A minibinder against dynein axonemal assembly factor 1 homolog

The starting design was a 71-residue minibinder with two helices and two strands. It paired its second strand with an exposed strand of the target, the dynein axonemal assembly factor 1 homolog from hard ticks (Ixodidae), and laid its helices across the neighbouring sheet. All structures and effects described here came from comparing computed predictions, and none was measured.

Target sequence: MPITLQSNRIVKLEGLEKNRELCHLYISHNGIEQIENLENNIKLETLDLAANRIKHLKNIDHLVNIEEFWFNDNQIESFEEIEVLKHFPKLATVYLANNPIEKNPMYRRKIMMVSPTVTQIDATMCRK

Starting binder sequence: MEEEEEDESERERRRALIKLISRLDRLLDAIGDGDYYENEYVIFINSNPEEVVRDIIERIEEILEDMKEEE

Here is the predicted structure of the unmutated complex.
Amino acid sequence: MPITLQSNRIVKLEGLEKNRELCHLYISHNGIEQIENLENNIKLETLDLAANRIKHLKNIDHLVNIEEFWFNDNQIESFEEIEVLKHFPKLATVYLANNPIEKNPMYRRKIMMVSPTVTQIDATMCRK
Amino acid sequence: MEEEEEDESERERRRALIKLISRLDRLLDAIGDGDYYENEYVIFINSNPEEVVRDIIERIEEILEDMKEEE
């Protein structure tokens, strides 16, 4: 293999300022620690930052068109972080498995309370 | 198309599987042999495309296992 693996791990989310029409962003399996620089990407429907190093779900409350929220395998611990999901009226799919927050027995219930539109949490459909 | 004989929970799981499979198809087509793809509506940046594919397959397998538990 060439040295591609050494040169291509991203640790900073940037460079998307002109991508105003972007609907689907897939940046999983990188080393991103902070969600930032998405101010102009208001048409995002899919945000996939799974398998990064994110602890805080900041700077995304303006992304009101999100339908798929893929943040599994990060470092999110607190229910305070998932309050951001209340800003996504179209939210249908949430993946937050393999974060510390998943160990809390209220994990699924809290997500469903914050987002009444969600129909799938991880691999399991939501029941009424 | 939908089968009216399936219960609602099974229909939701089937739709979730179809979405994941369609997403896998689009990601595989988009990334080809590289770890970067961009057009006006989609950006894909991944340091290990095999891990992304494996993650999606795992999610499909988990949904299938969840369906067996409800039979």
């Amino acid at each position: 293999m060439p040295i591609t693996l050494q040169s291509n791990r991203i640790v900073k989310l940037e460079g998307l300022e002109k991508n105003r029409e972007l609907c689907h962003l897939y940046i999983s399996h990188n080393g991103i620690e902070q969600i930032e620089n998405l101010e102009n990407n208001i048409k995002l429907e899919t945000l996939d930052l799974a398998a990064n190093r994110i602890k805080h779900l900041k700077n995304i409350d303006h992304l009101v068109n999100i339908e798929e929220f893929w943040f599994n395998d990060n470092q999110i611990e607190s229910f305070e972080e998932i309050e951001v999901l209340k800003h996504f009226p179209k939210l249908a799919t949430v993946y937050l498995a393999n974060n510390p927050i998943e160990k809390n027995p209220m994990y699924r219930r809290k997500i469903m309370m914050v987002s009444p539109t969600v129909t799938q949490i991880d691999a399991t459909m939501c029941r009424k | 198309m939908e089968e009216e004989e399936e219960d609602e929970s099974e229909r939701e799981r089937r739709r979730a599987l179809i979405k994941l499979i369609s997403r896998l198809d689009r990601l595989l087509d988009a990334i080809g042999d590289g770890d970067y793809y961009e057009n006006e509506y989609v950006i894909f940046i991944n340091s290990n495309p095999e891990e992304v594919v494996r993650d999606i397959i795992e999610r499909i397998e988990e949904i299938l296992e969840d369906m067996k538990e409800e039979e």

Binder residues Tyr41, Ile43 and Ile45 made backbone hydrogen bonds with target Cys23, His24 and Tyr26. The ring of target Tyr26 was surrounded by binder Arg23, Leu27, Val42 and Phe44. Both helices touched target Trp70, and the first reached on to target Met125. Each variant was made from the best design so far, the parent, and compared with it.

The first variant had glutamate in place of binder Ile43, which lay against target Asn19, Leu22 and Leu25. The predicted direction for binding was downward. No reliable pose emerged, but a carboxylate would probably be costly to strip of water beside those leucines.

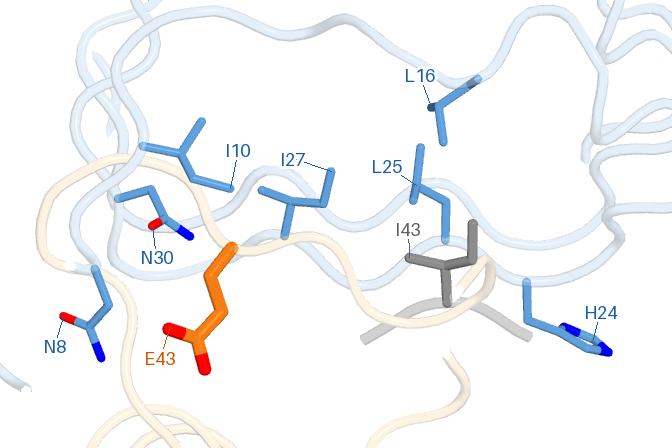
Glutamate (orange) in place of binder Ile43 (gray), overlaid on the parent's pose, with target residues including Leu16, His24 and Leu25 in blue. In every panel, a dashed line is a polar contact in that particular model; some don't hold up in repeat predictions, and the text doesn't count them.

Next came alanine in place of binder Glu38, which hydrogen-bonded to target Asn19, and lysine in place of binder Phe44, which rested on target Tyr26. The pair was worth a look because it impaired predicted binding. The binder could not be placed with confidence, and either a lost hydrogen bond or a charge at a packing position could have been responsible.

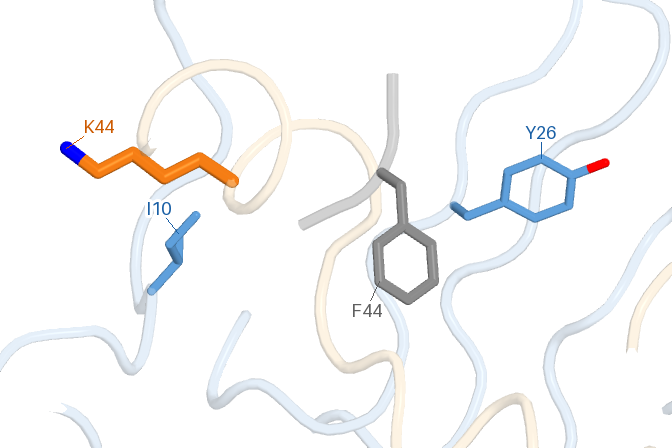
Lysine in place of binder Phe44, overlaid on the parent's pose, with target Ile10 and Tyr26.

Phenylalanine in place of binder Ile63 came with arginine in place of Glu70. The isoleucine only grazed target Tyr95, Gln120 and Ala123, and the glutamate had no lasting partner. The modelled grip neither tightened nor loosened appreciably, so the parent stayed. The pose was uncertain, leaving no contacts to interpret.

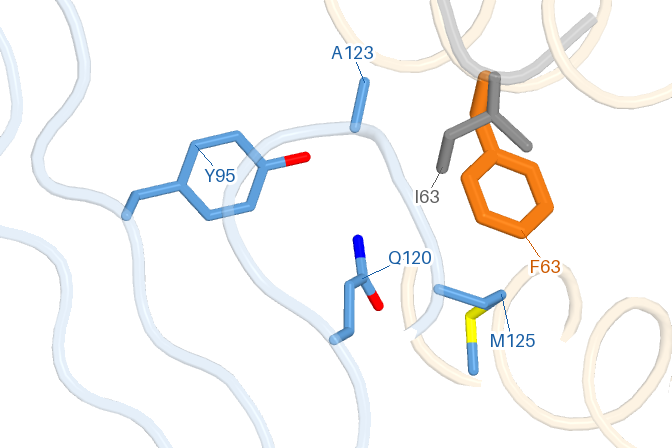
Phenylalanine in place of binder Ile63, with target Tyr95, Gln120, Ala123 and Met125.

Glutamine in place of binder Val42, which touched target His24 and Tyr26, was combined with threonine in place of the binder's unengaged Glu70. The expected effect was weaker binding. There was no dependable pose. Poorer packing against the two rings is plausible, though neither replacement was tested alone.

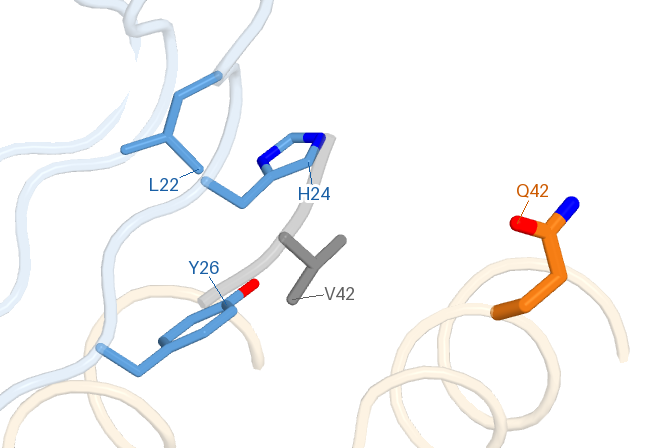
Glutamine in place of binder Val42, overlaid on the parent's pose, with target Leu22, His24 and Tyr26.

Another variant put tryptophan in place of binder Tyr41, which leaned on target Glu21 and paired with target Cys23 and His24. What this did, basically, was leave predicted binding as it was. Tryptophan lost the packing but kept the backbone bonds, suggesting that the main chain mattered more than the ring here.

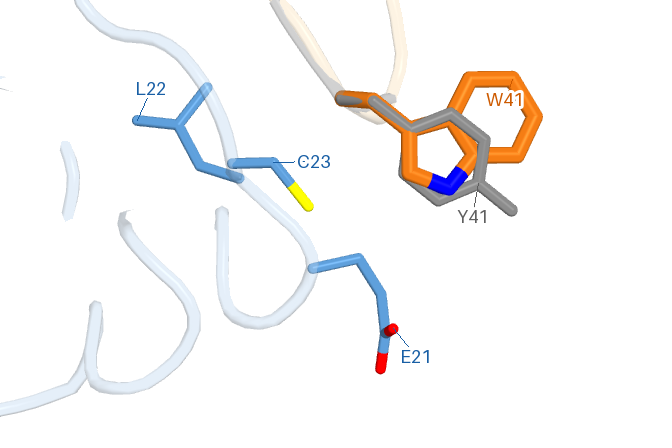
Tryptophan in place of binder Tyr41, with target Glu21, Leu22 and Cys23.

Leucine in place of binder Val42 was tried with threonine in place of Asn46. The valine sat against target His24 and Tyr26, while the asparagine hydrogen-bonded to both the backbone and side chain of target Ser28. Computed binding moved upward, and this variant became the parent. Leucine touched the same rings, threonine kept only the bond to the serine's backbone, and binder Ser47 gained a main-chain pairing with target His29. Binder Glu12 left target Met125. Fuller packing or a better-seated loop may have helped, but the two cannot be separated.

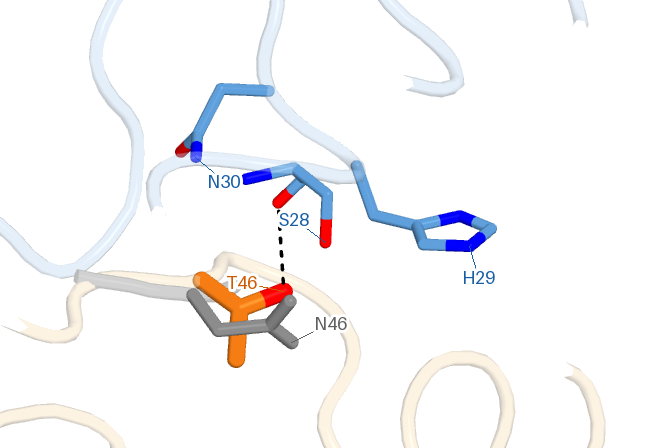
Threonine in place of binder Asn46, with target Ser28, His29 and Asn30.

Alanine in place of binder Glu51 shortened a second-helix side chain that lay against target His29. The interest here was that predicted binding hardly moved. Alanine still touched the histidine, and binder Glu12 regained target Met125. The carboxylate appeared dispensable.

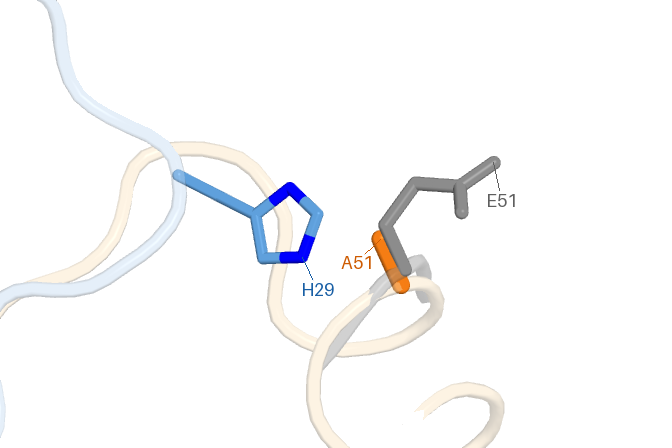
Alanine in place of binder Glu51, with target His29.

Leucine in place of binder Arg26, a hydrogen-bond partner of target Tyr26, accompanied glutamate in place of binder Leu42, which contacted target His24 and Tyr26. The predicted grip stayed about the same. The new leucine lay against the tyrosine, the glutamate kept only the histidine, and binder Arg23 came off target Trp70. Position 42 could therefore accept a polar side chain, perhaps because the new leucine made up some of the packing.

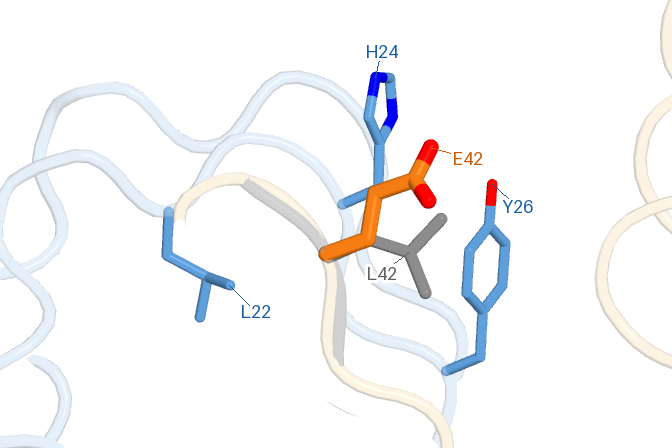
Glutamate in place of binder Leu42, with target Leu22, His24 and Tyr26.

Aspartate in place of binder Arg23 came with threonine in place of Glu51. The arginine lay across target Tyr26 and Trp70 and formed a salt bridge with target Glu68, while the glutamate touched target His29. The expected effect was much weaker binding, and no convincing pose was found. Since position 51 had tolerated alanine, suspicion falls on the aspartate, which would face target Glu68 with a like charge, although it was not tested alone.

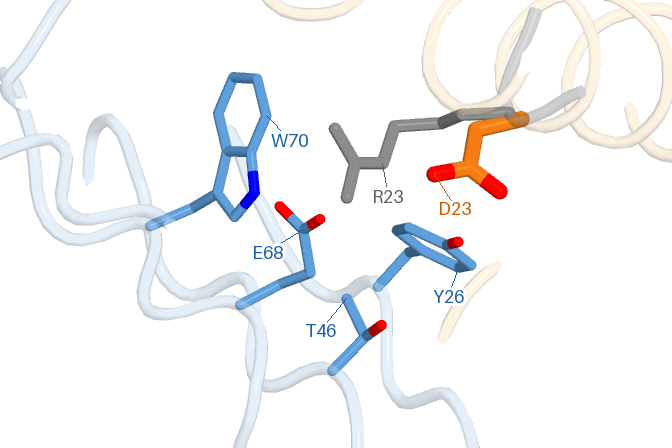
Aspartate in place of binder Arg23, overlaid on the parent's pose, with target Tyr26, Thr46, Glu68 and Trp70.

Glutamate in place of binder Thr46 changed the loop residue that hydrogen-bonded to the backbone of target Ser28. In essence, it sharply reduced predicted binding. The binder's placement became uncertain. Asparagine and threonine can both donate a side-chain hydrogen bond, whereas the longer, charged glutamate cannot, which may be why it suited this loop poorly.

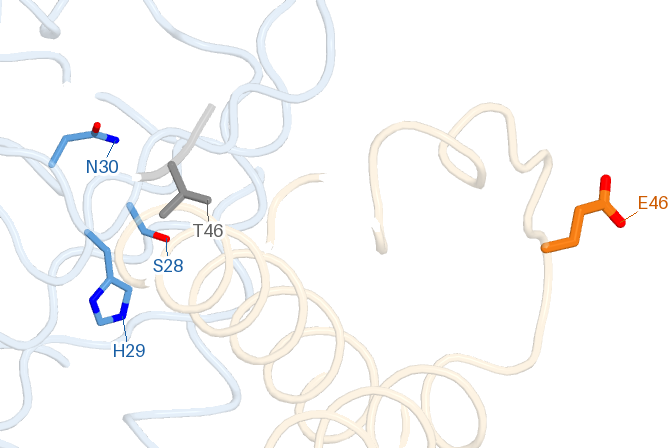
Glutamate in place of binder Thr46, overlaid on the parent's pose, with target Ser28, His29 and Asn30.

Leucine in place of binder Ile43 moved the branch point of the side chain touching target Leu22 and Leu25. Computed binding showed no clear shift in either direction. Both contacts and the strand pairing survived. Given the earlier glutamate result, hydrophobic character seemed more important here than exact shape.

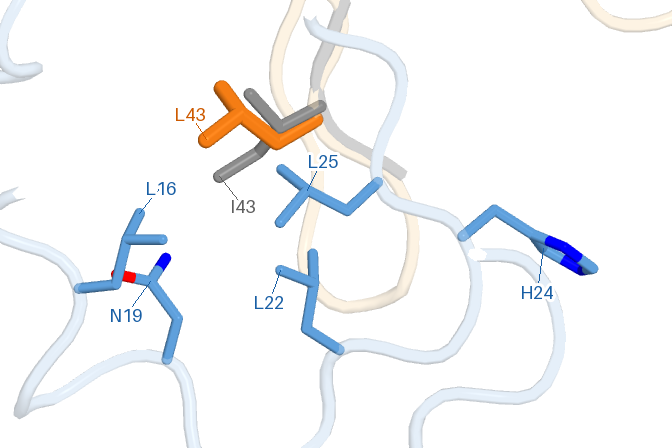
Leucine in place of binder Ile43, with target Leu16, Asn19, Leu22, His24 and Leu25.

Tryptophan in place of binder Phe44 enlarged the ring resting on target Tyr26. This one deserved attention because it severely impaired predicted binding. Without a trustworthy pose the cause is a guess, but the indole may have been too bulky to fit beside the tyrosine with the strands still paired.

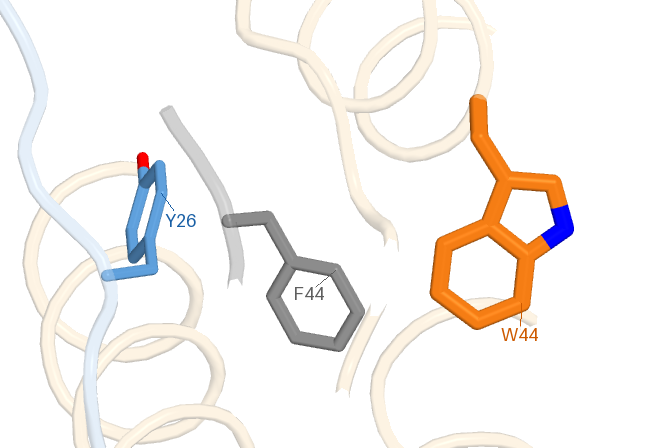
Tryptophan in place of binder Phe44, overlaid on the parent's pose, with target Tyr26.

Isoleucine in place of binder Arg26 and leucine in place of Phe44 altered two neighbours of target Tyr26, one hydrogen-bonded to it and the other packed against it. The modelled grip was neither clearly tighter nor looser, and neither replacement was kept. Leucine maintained the packing, isoleucine made no consistent contact, and binder Glu40 no longer sat near the like charge of target Glu21. The replacements may each have been neutral, or may have offset one another.

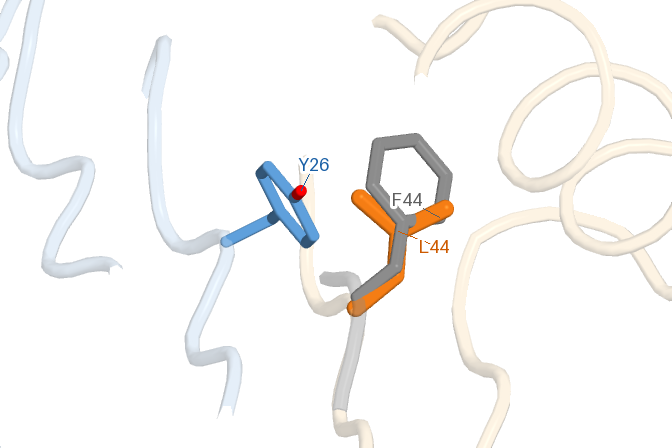
Leucine in place of binder Phe44, with target Tyr26.

Tyrosine in place of binder Arg26 changed that hydrogen-bond partner of target Tyr26 on its own. Binding was expected to be about as strong as before. The new ring found no stable partner, and binder Arg23 lost touch with target Trp70, so the hydrogen bond apparently contributed little in this parent.

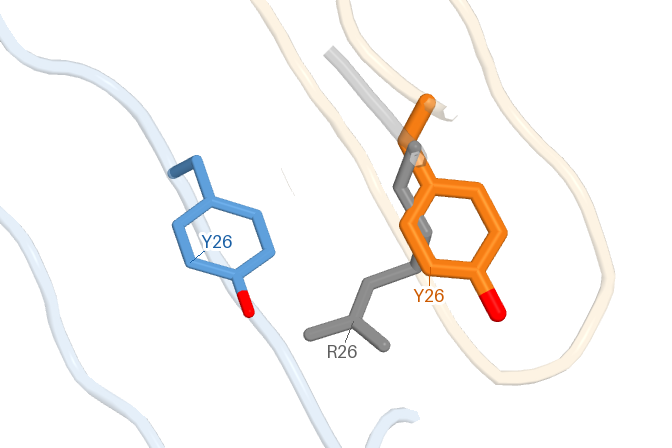
Tyrosine in place of binder Arg26, with the target's Tyr26.

Asparagine in place of binder Arg23 shortened and neutralized the side chain that spanned target Tyr26 and Trp70 and paired with target Glu68. What it did was boost predicted binding, and it was carried forward. Asparagine still touched both rings, and it hydrogen-bonded to target Thr46 and, through side chain and backbone, to target Tyr26. Binder Leu17 reached target Met125, and binder Arg26 bonded to target His24. Meanwhile binder Glu38, Glu40 and Ser47 lost their contacts with target Asn19, Glu21 and Arg9, respectively. A compact, neutral set of hydrogen bonds probably suited this spot better than the flexible salt bridge.

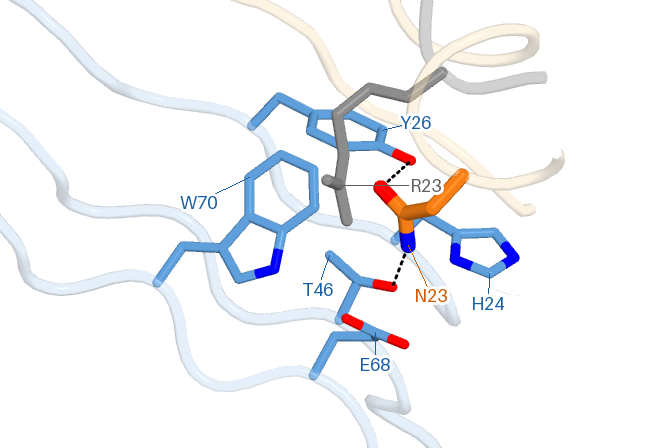
Asparagine in place of binder Arg23, with target His24, Tyr26, Thr46, Glu68 and Trp70.

Tyrosine in place of binder Glu51 brought a ring to the position touching target His29. The direction of predicted binding was downward. Tyrosine kept that contact, but the binder lost the Leu17 contact with target Met125, the Asn23 backbone bond to target Tyr26 and the Arg26 bond to target His24. As alanine had been tolerated, the added bulk may have nudged the helices out of position.

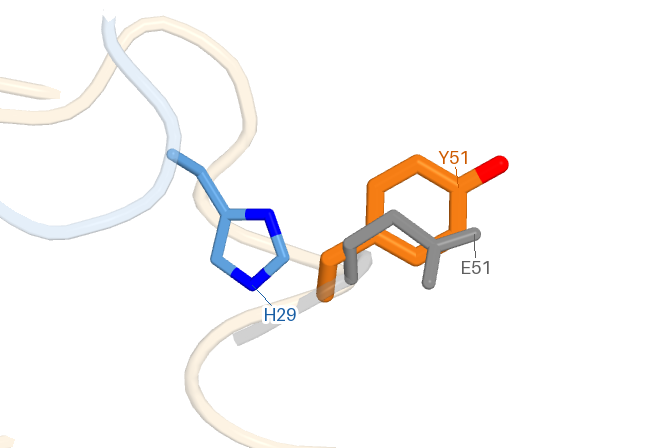
Tyrosine in place of binder Glu51, with target His29.

Tyrosine in place of binder Ser9, which had no regular contact, came with asparagine in place of binder Tyr41, which lay on target Glu21 and paired with target Cys23 and His24. The combination was notable for improving predicted binding, and it became the parent. Binder Tyr9 settled against target Met125 and Arg127 and hydrogen-bonded to the methionine's backbone. Binder Asn41 kept the strand pairing, touched target Cys23 and bonded to the backbone of target Glu21. Binder Glu6 also gained a salt bridge with target Arg127, and binder Glu12 engaged target Thr119. Lost were the contacts of binder Leu17 and Ile45 with target Met125 and Leu5, and the binder Asn23 backbone bond. A new anchor for the first helix is an attractive explanation, but either replacement could have contributed.

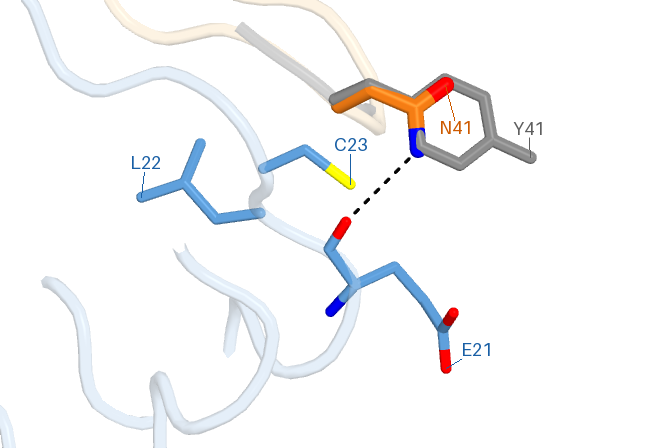
Asparagine in place of binder Tyr41, with target Glu21, Leu22 and Cys23.

Leucine in place of binder Ile45 reshaped the side chain lying against target Ile10 and Ile27. The computed grip was essentially unchanged, so isoleucine stayed. Leucine retained the backbone bonds and target Ile10 but lost target Ile27, while binder Arg13 picked up target Met125. This patch seemed to accept either aliphatic shape.

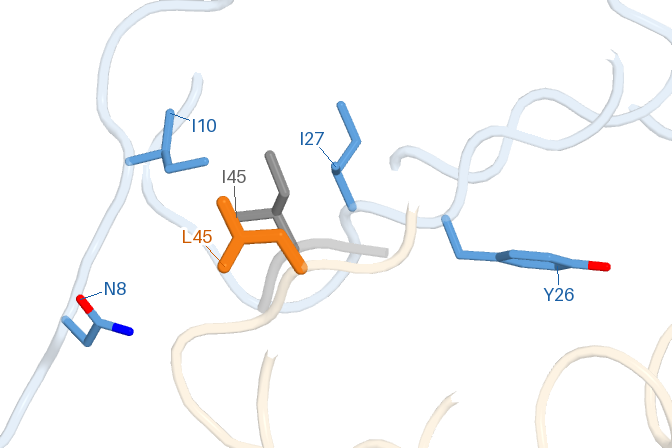
Leucine in place of binder Ile45, with target Asn8, Ile10, Tyr26 and Ile27.

Leucine in place of binder Phe44, the ring against target Tyr26, was then tried alone. The expected effect was stronger binding, and the replacement was kept. Leucine still touched the tyrosine, and binder Lys19 gained a salt bridge with target Glu67, although binder Asn41, Thr46 and Ser47 lost hydrogen bonds to the backbone of target Glu21, Ser28 and His29. A smaller hydrophobic residue may have eased crowding, consistent with the tryptophan result. Its earlier neutral showing came in a different parent and alongside a replacement of binder Arg26, either of which could have hidden a benefit.

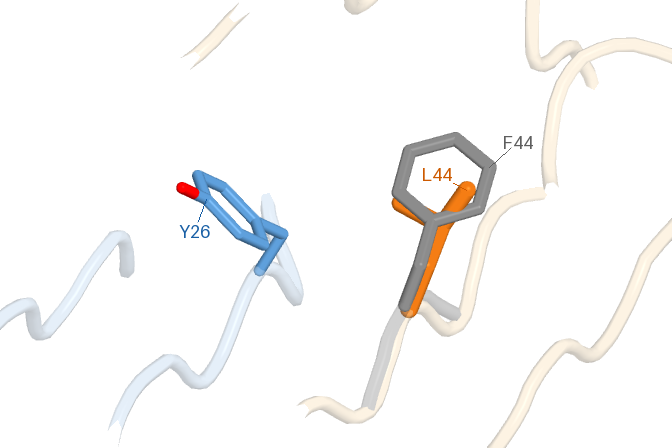
Leucine in place of binder Phe44 as a single replacement, with target Tyr26.

That variant was the best overall, with predicted binding far better than the starting design's and a confidently modelled interface. It carried tyrosine in place of Ser9, asparagine in place of Arg23 and Tyr41, leucine in place of Val42 and Phe44, and threonine in place of Asn46.

Final binder sequence: MEEEEEDEYERERRRALIKLISNLDRLLDAIGDGDYYENENLILITSNPEEVVRDIIERIEEILEDMKEEE

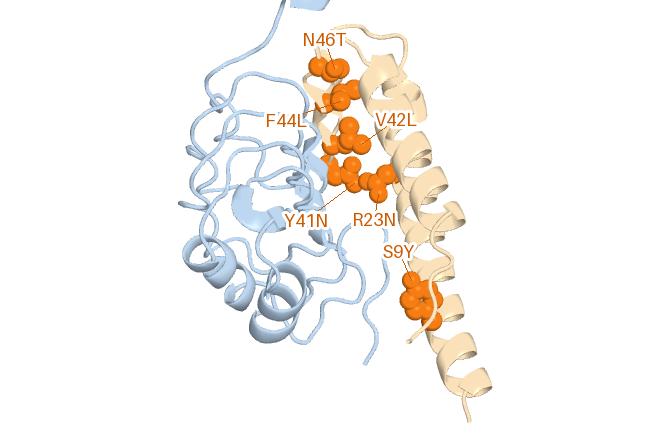
The whole final complex, with the target pale blue, the binder pale orange and the side chains that differ from the start as orange spheres.

The predictions favor a binder that pairs its backbone at positions 41, 43 and 45 with the target's exposed strand and surrounds target Tyr26 with moderately sized side chains. On the binder, that means isoleucine or leucine at 43 and 45, leucine at 44, and a neutral asparagine at 23 against target Tyr26 and Trp70. Leucine at 42 with threonine at 46 was favored as a pair, as was asparagine at 41 with a tyrosine at 9 reaching target Met125 and Arg127. Binder positions 26 and 41 appeared forgiving. The predictions argue against glutamate at binder positions 43 and 46, tryptophan at 44 and tyrosine at 51, and, less certainly because each came with another replacement, against aspartate at 23, glutamine at 42 and lysine at 44.